# Side-chain replacements in a nanobody designed against a nucleotidyl transferase domain

The starting design was a nanobody (VHH) modelled against a helical surface of a polymerase nucleotidyl transferase domain-containing protein from the Bacteroidota/Chlorobiota group. All structures and binding outcomes here were predicted by computer, and none was measured.

Target sequence: MDLLNKHSKELKTFCKANKIRKLSLFGSYLKSTYNENSDIDLLVQFEDDSGYGLLDIARIERELSEIIGKKVDLRTVDELSRYFRGTIVKEAKVKYEAE

Starting design: DVQLVESGGGVVQPGGSLRLSCVASGYVSGISTMGWYRQAPGKEREKVAHILRVGVIVYADSAKGRFTISRDESKNTVYLQMNSLRPEDTAAYYCRARLSYSNNEYWGQGTLVTVSS

Residues are numbered sequentially along each chain, not by an antibody convention. In the binder's CDR2, Leu52, Val54, Val56 and Val58 covered a largely hydrophobic patch around target Phe14, Ala17 and Ile67. In CDR3, Ser100, Tyr101 and Asn103 met the stretch from target Leu55 to Arg62. Target Glu66 formed salt bridges with binder Lys47, Arg96 and Arg98 and also contacted His50, while framework Asp61 paired with target Lys6.

Each trial made one replacement in the current lead, meaning the best design up to that point.

## Trial 1: N104T

Binder Asn104, in CDR3, had no steady contact with the target. The predicted binding outcome for N104T, compared with the starting design, was a wash. Threonine made no lasting contact either, which probably explains the indifference, and it was not kept.

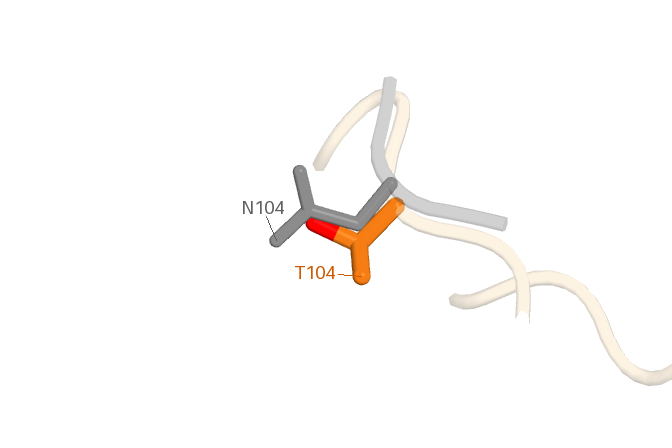
N104T, with no target residue near enough to draw; close-ups show the old side chain in gray, the new one in orange and target residues in blue. Only one of the repeated predictions is pictured each time, with dashes for its possible hydrogen bonds; a bond that most other predictions lack is treated as absent in the text.

## Trial 2: L52H

Binder Leu52, in CDR2, rested against target Phe14, Glu63 and Ile67. The L52H variant was predicted to lose a great deal of affinity. It could not be placed reliably on the target, so its contacts are unknown. A polar imidazole probably suited the greasy surface of Phe14 and Ile67 poorly. Leucine stayed.

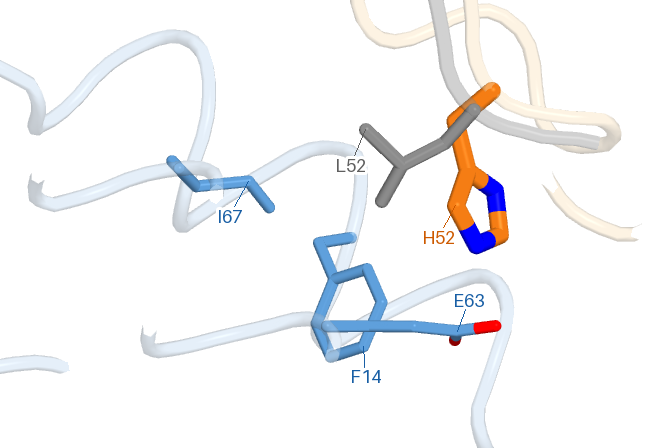
L52H with target Phe14, Glu63 and Ile67.

## Trial 3: R98F

Binder Arg98, in CDR3, formed a salt bridge with target Glu66. Against the target, the R98F variant was predicted to perform better than the current lead, and it became the new lead.

The ring lay against target Arg62 and Glu66. Binder Ser100 gained packing and a hydrogen bond with Glu63, and the Tyr101 backbone bonded to Arg62. Lost in exchange were the packing of His50 against Glu66 and of Leu52 against Glu63, and the hydrogen bond from Asn103 to Arg62. Long charged side chains have nonpolar stems, and covering these with a ring may have been worth more than another salt bridge to Glu66.

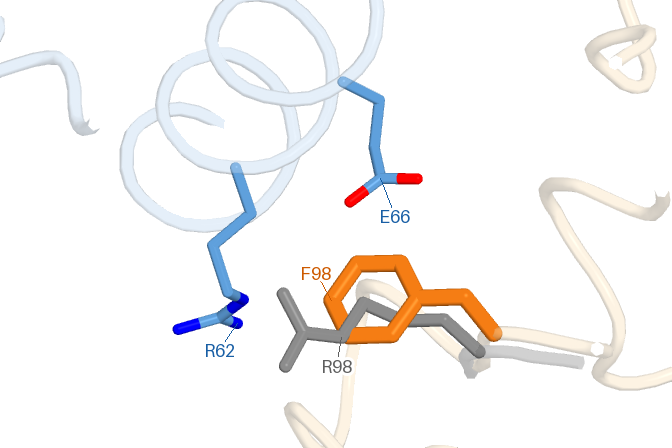
R98F with target Arg62 and Glu66.

## Trial 4: S100T

Binder Ser100, in CDR3, touched target Arg59, hydrogen-bonded to Glu63 and bonded through its backbone to Arg62. Relative to the current lead, the predicted outcome for S100T was a large loss.

Threonine kept the Arg59 and Arg62 contacts but lost Glu63, which binder Leu52 now touched. Binder Phe98 left Glu66, and Tyr101 lost its hydrogen bonds to Arg59 and Arg62. The extra methyl group probably crowded a tight site and displaced the loop. Serine was retained.

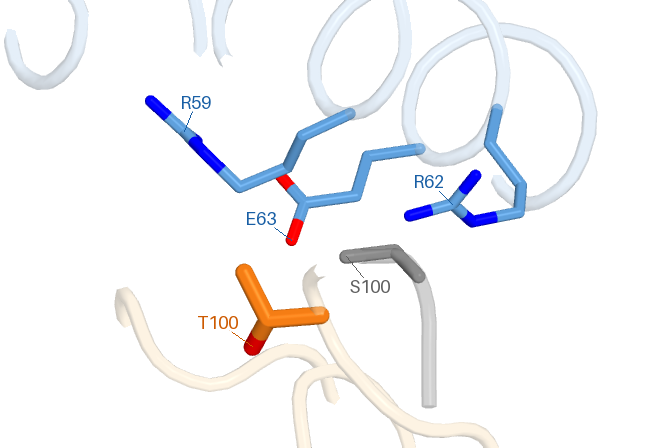
S100T with target Arg59, Arg62 and Glu63.

## Trial 5: Y101G

Binder Tyr101, in CDR3, leaned on target Leu55 and Arg59, hydrogen-bonded to Asp56 and Arg59, and made a backbone bond to Arg62. The Y101G variant lost much of its predicted affinity, and no dependable binding arrangement emerged. Glycine removed both ring and hydroxyl and probably loosened the loop as well. Tyrosine stayed.

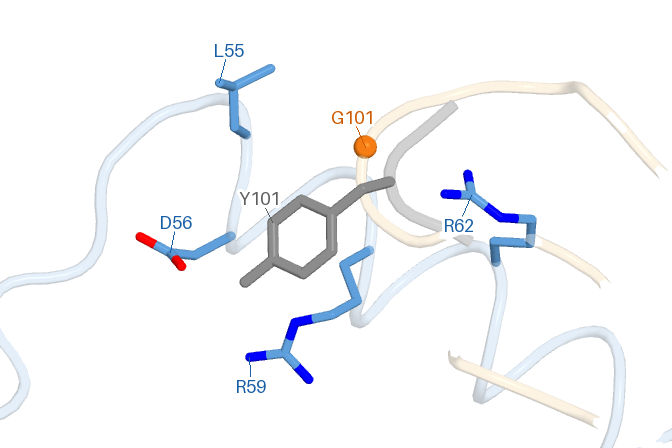
Y101G with target Leu55, Asp56, Arg59 and Arg62.

## Trial 6: I57N

Binder Ile57, in CDR2, only grazed target Glu10. In the prediction, the I57N variant performed far worse than the current lead and was dropped.

Asparagine grazed Glu10 too, so direct contacts did not explain the loss. Elsewhere, binder Phe98 parted from Glu66 and Ser100 from Glu63, while Lys47, Leu52 and the Leu99 backbone picked up contacts. Isoleucine may support the strand that presents the neighbouring Val56 and Val58 to the target.

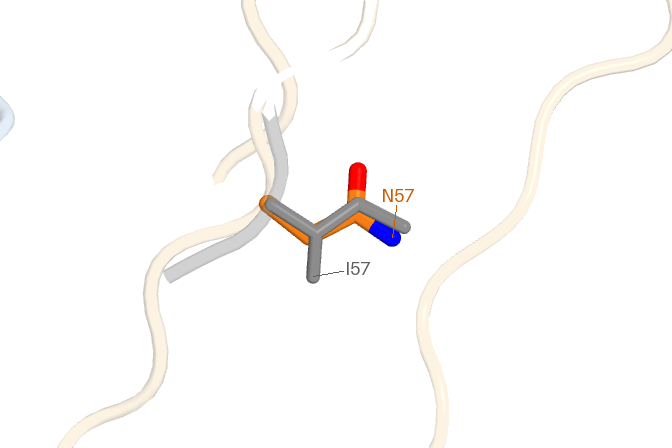
I57N, with no target residue near enough to draw.

## Trial 7: F98K

Binder Phe98 lay against target Arg62 and Glu66. The computed binding outcome for F98K, measured against the current lead's prediction, was a loss.

Lysine formed a salt bridge with Glu66, as arginine had, but did not cover Arg62. Binder His50 and Leu52 regained some packing, whereas Ser100 lost Glu63 and Tyr101 lost its hydrogen bond to Asp56. A positive charge again appeared less useful here than the ring, which was kept.

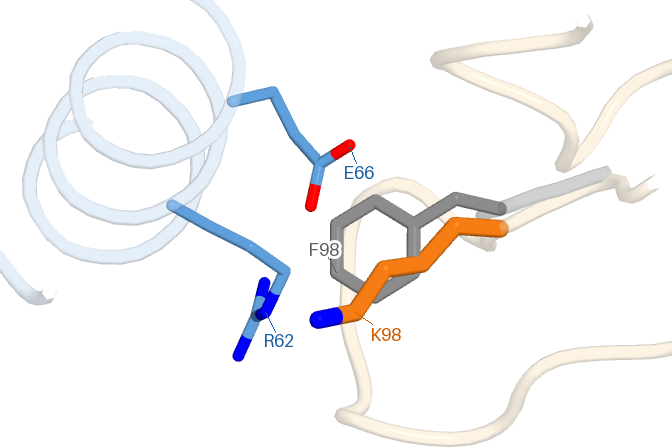
F98K with target Arg62 and Glu66.

## Trial 8: S32H

Binder Ser32, in CDR1, made only marginal contact with target Glu63. The S32H variant was predicted to gain affinity and took over as the lead.

Histidine reached both Arg59 and Glu63, while binder His50 settled against Glu66 and Tyr101 against Asp56. The larger side chain probably filled space that serine left open, and its polar ring was a reasonable match for charged neighbours.

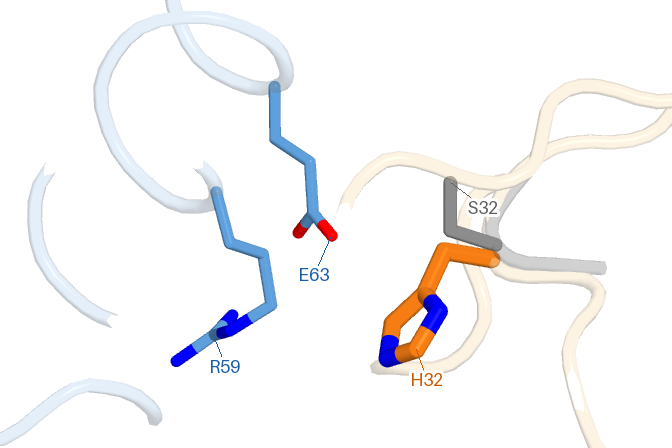
S32H with target Arg59 and Glu63.

## Trial 9: L52F

Binder Leu52 still contacted target Phe14, Glu63 and Ile67. The L52F variant was modelled to perform worse against the target than the current lead and was not adopted.

Phenylalanine kept Glu63 and Ile67 but exchanged Phe14 for Glu66. Binder His50 lost both its packing against Glu66 and its hydrogen bond to that residue's backbone. The bulkier ring may have intruded on His50 while fitting the hydrophobic patch less closely.

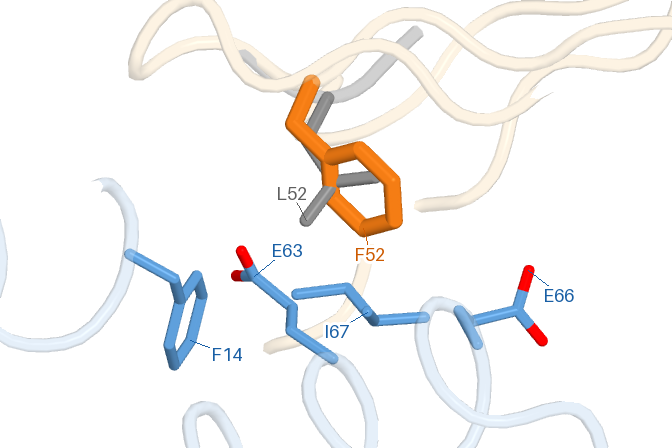
L52F with target Phe14, Glu63, Glu66 and Ile67.

## Trial 10: T33L

Binder Thr33, in CDR1, just brushed target Glu66. Compared with the current lead, the predicted outcome for T33L was a gain, and the replacement was carried forward.

Leucine made firmer contact with Glu66, and the other contacts were unchanged. Its longer side chain probably covered the nonpolar stem of the glutamate.

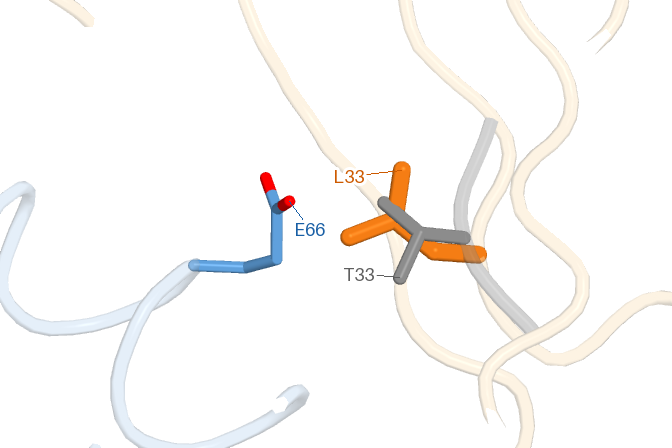
T33L with target Glu66.

## Trial 11: S102N

Binder Ser102, in CDR3, lay at the edge of contact with target Arg62. The S102N variant showed a steep fall in predicted affinity and was discarded.

Asparagine made no steady target contact. Binder Phe98 lost Glu66, Ser100 lost its hydrogen bonds to Arg62 and Glu63, and Arg96 came close to the like-charged Arg62. A new hydrogen bond from Asn103 to Arg62 did not compensate. Serine may therefore matter mainly for the shape of the loop.

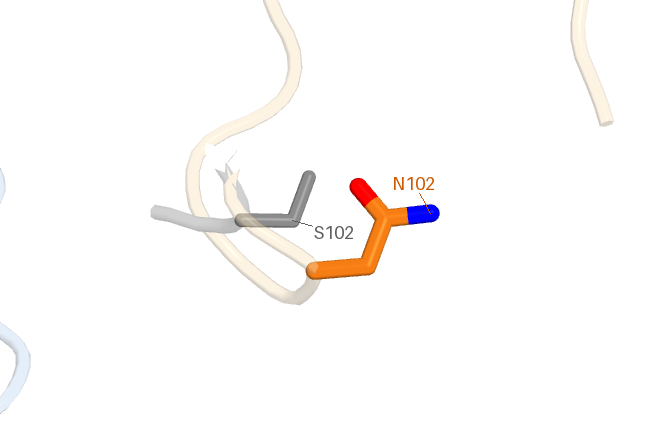
S102N, with no target residue near enough to draw.

## Trial 12: N104T

Binder Asn104 still had no steady target contact in a lead that now carried R98F, S32H and T33L. The N104T variant was predicted to perform on par with that lead. Threonine again stayed clear of the target, consistent with a position outside the interface, and asparagine remained.

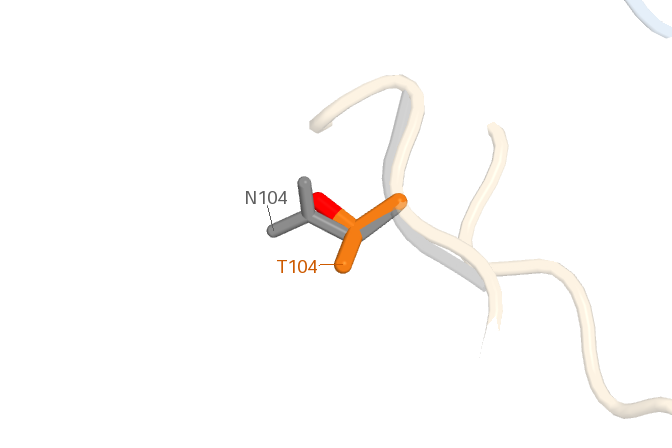
N104T, again with no target residue near enough to draw.

## Trial 13: N103D

Binder Asn103, in CDR3, rested against target Arg62. The predicted outcome for N103D was essentially no change from the current lead.

Aspartate kept the contact and added a salt bridge with Arg62. The cost of stripping water from the charges may have cancelled the benefit of pairing them. The replacement was not kept.

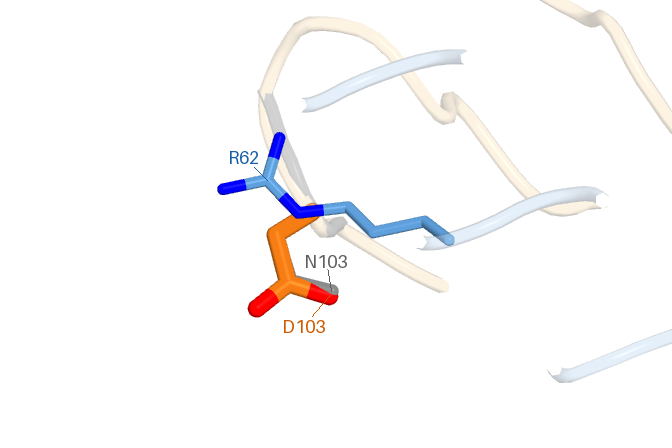
N103D with target Arg62.

## Trial 14: H50K

Binder His50, in CDR2, touched target Glu66 only lightly in the current lead. The H50K variant roughly kept its predicted affinity.

Lysine formed a salt bridge with Glu66 and a hydrogen bond to its backbone, but binder His32 lost contact with Arg59. These effects may have offset each other, or Glu66, already paired with binder Arg96, may have had little use for another charge. Histidine stayed.

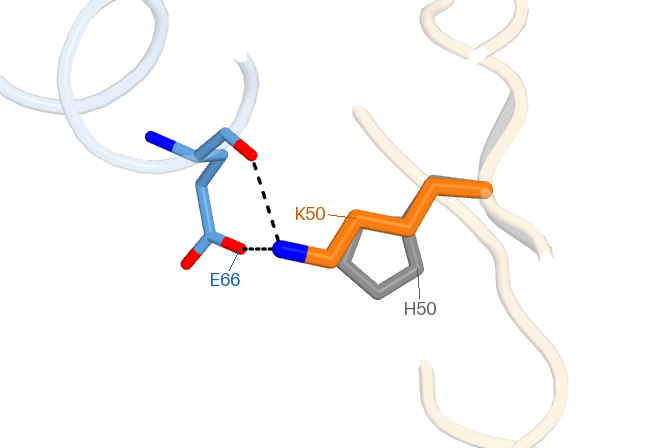
H50K with target Glu66.

## Trial 15: F98L

Binder Phe98 continued to span target Arg62 and Glu66. Against the target, the F98L variant was predicted to perform far worse than the current lead and was set aside.

Leucine reached only Glu66. Binder Ser100 lost Glu63 and its backbone bond to Arg62, which bonded to the Ser102 backbone instead. Hydrophobicity alone was apparently insufficient. Together with the arginine and lysine results, this suggested that a broad aromatic face against Arg62 helped to seat CDR3.

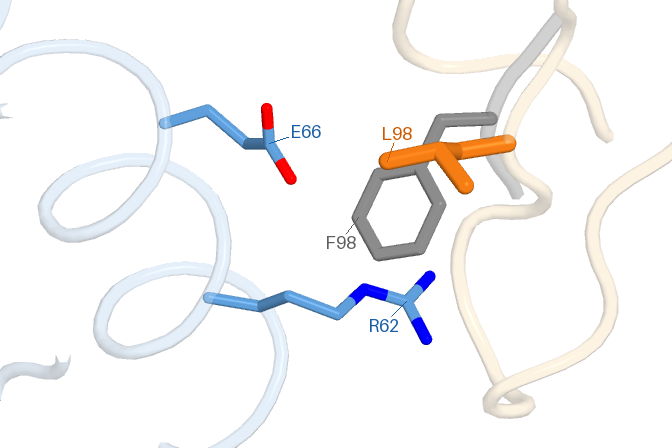
F98L with target Arg62 and Glu66.

## Trial 16: L52F

Binder Leu52 contacted target Phe14, Glu63 and Ile67, as in trial 9, but the lead now included Leu33. The predicted outcome for L52F was about even with the current lead, and leucine was retained.

The ring again exchanged Phe14 for Glu66, and binder Val58 gained contact with Glu10. His50 was now only lightly engaged and had less to lose, which may explain the milder result. Phenylalanine offered no predicted advantage in either setting.

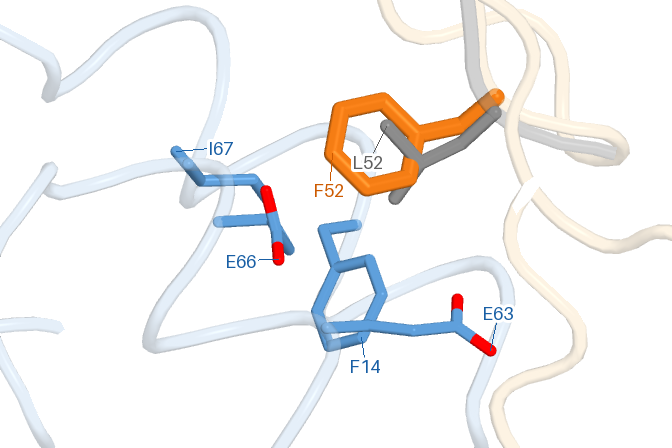
L52F in the Leu33 background, with target Phe14, Glu63, Glu66 and Ile67.

## The final design

The best design carried S32H, T33L and R98F. Its predicted binding was far better than that of the starting design, and its interface was modelled with confidence.

Final design: DVQLVESGGGVVQPGGSLRLSCVASGYVSGIHLMGWYRQAPGKEREKVAHILRVGVIVYADSAKGRFTISRDESKNTVYLQMNSLRPEDTAAYYCRAFLSYSNNEYWGQGTLVTVSS

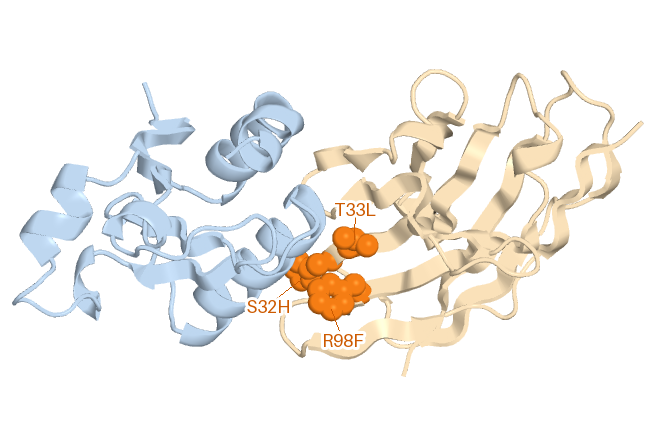
The whole final complex, with the target in pale blue, the binder in pale orange and the side chains that differ from the start as orange spheres.

## What the predictions favor

The predictions favor a binder that covers both the target's hydrophobic patch and the stems of its charged helical residues. Over target Phe14, Ala17 and Ile67, the final design used aliphatic side chains: Leu52 and the valines at 54, 56 and 58, although the valines were never varied. Along target Leu55 to Glu66, the favored binder residues were His32 against Arg59 and Glu63, Leu33 against Glu66, aromatic Phe98 across Arg62 and Glu66, a small hydroxyl-bearing Ser100, and Tyr101 for both packing and hydrogen bonds.

Salt bridges from binder Arg96 to target Glu66 and from Asp61 to Lys6 were present in both the starting and final designs, but adding others through positions 50 or 103 brought no predicted benefit. The predictions argue against histidine at 52, a positive charge or leucine at 98, branching at 100 and glycine at 101. They also favor keeping Ile57 and Ser102, where asparagine was very costly even though neither position made much contact with the target.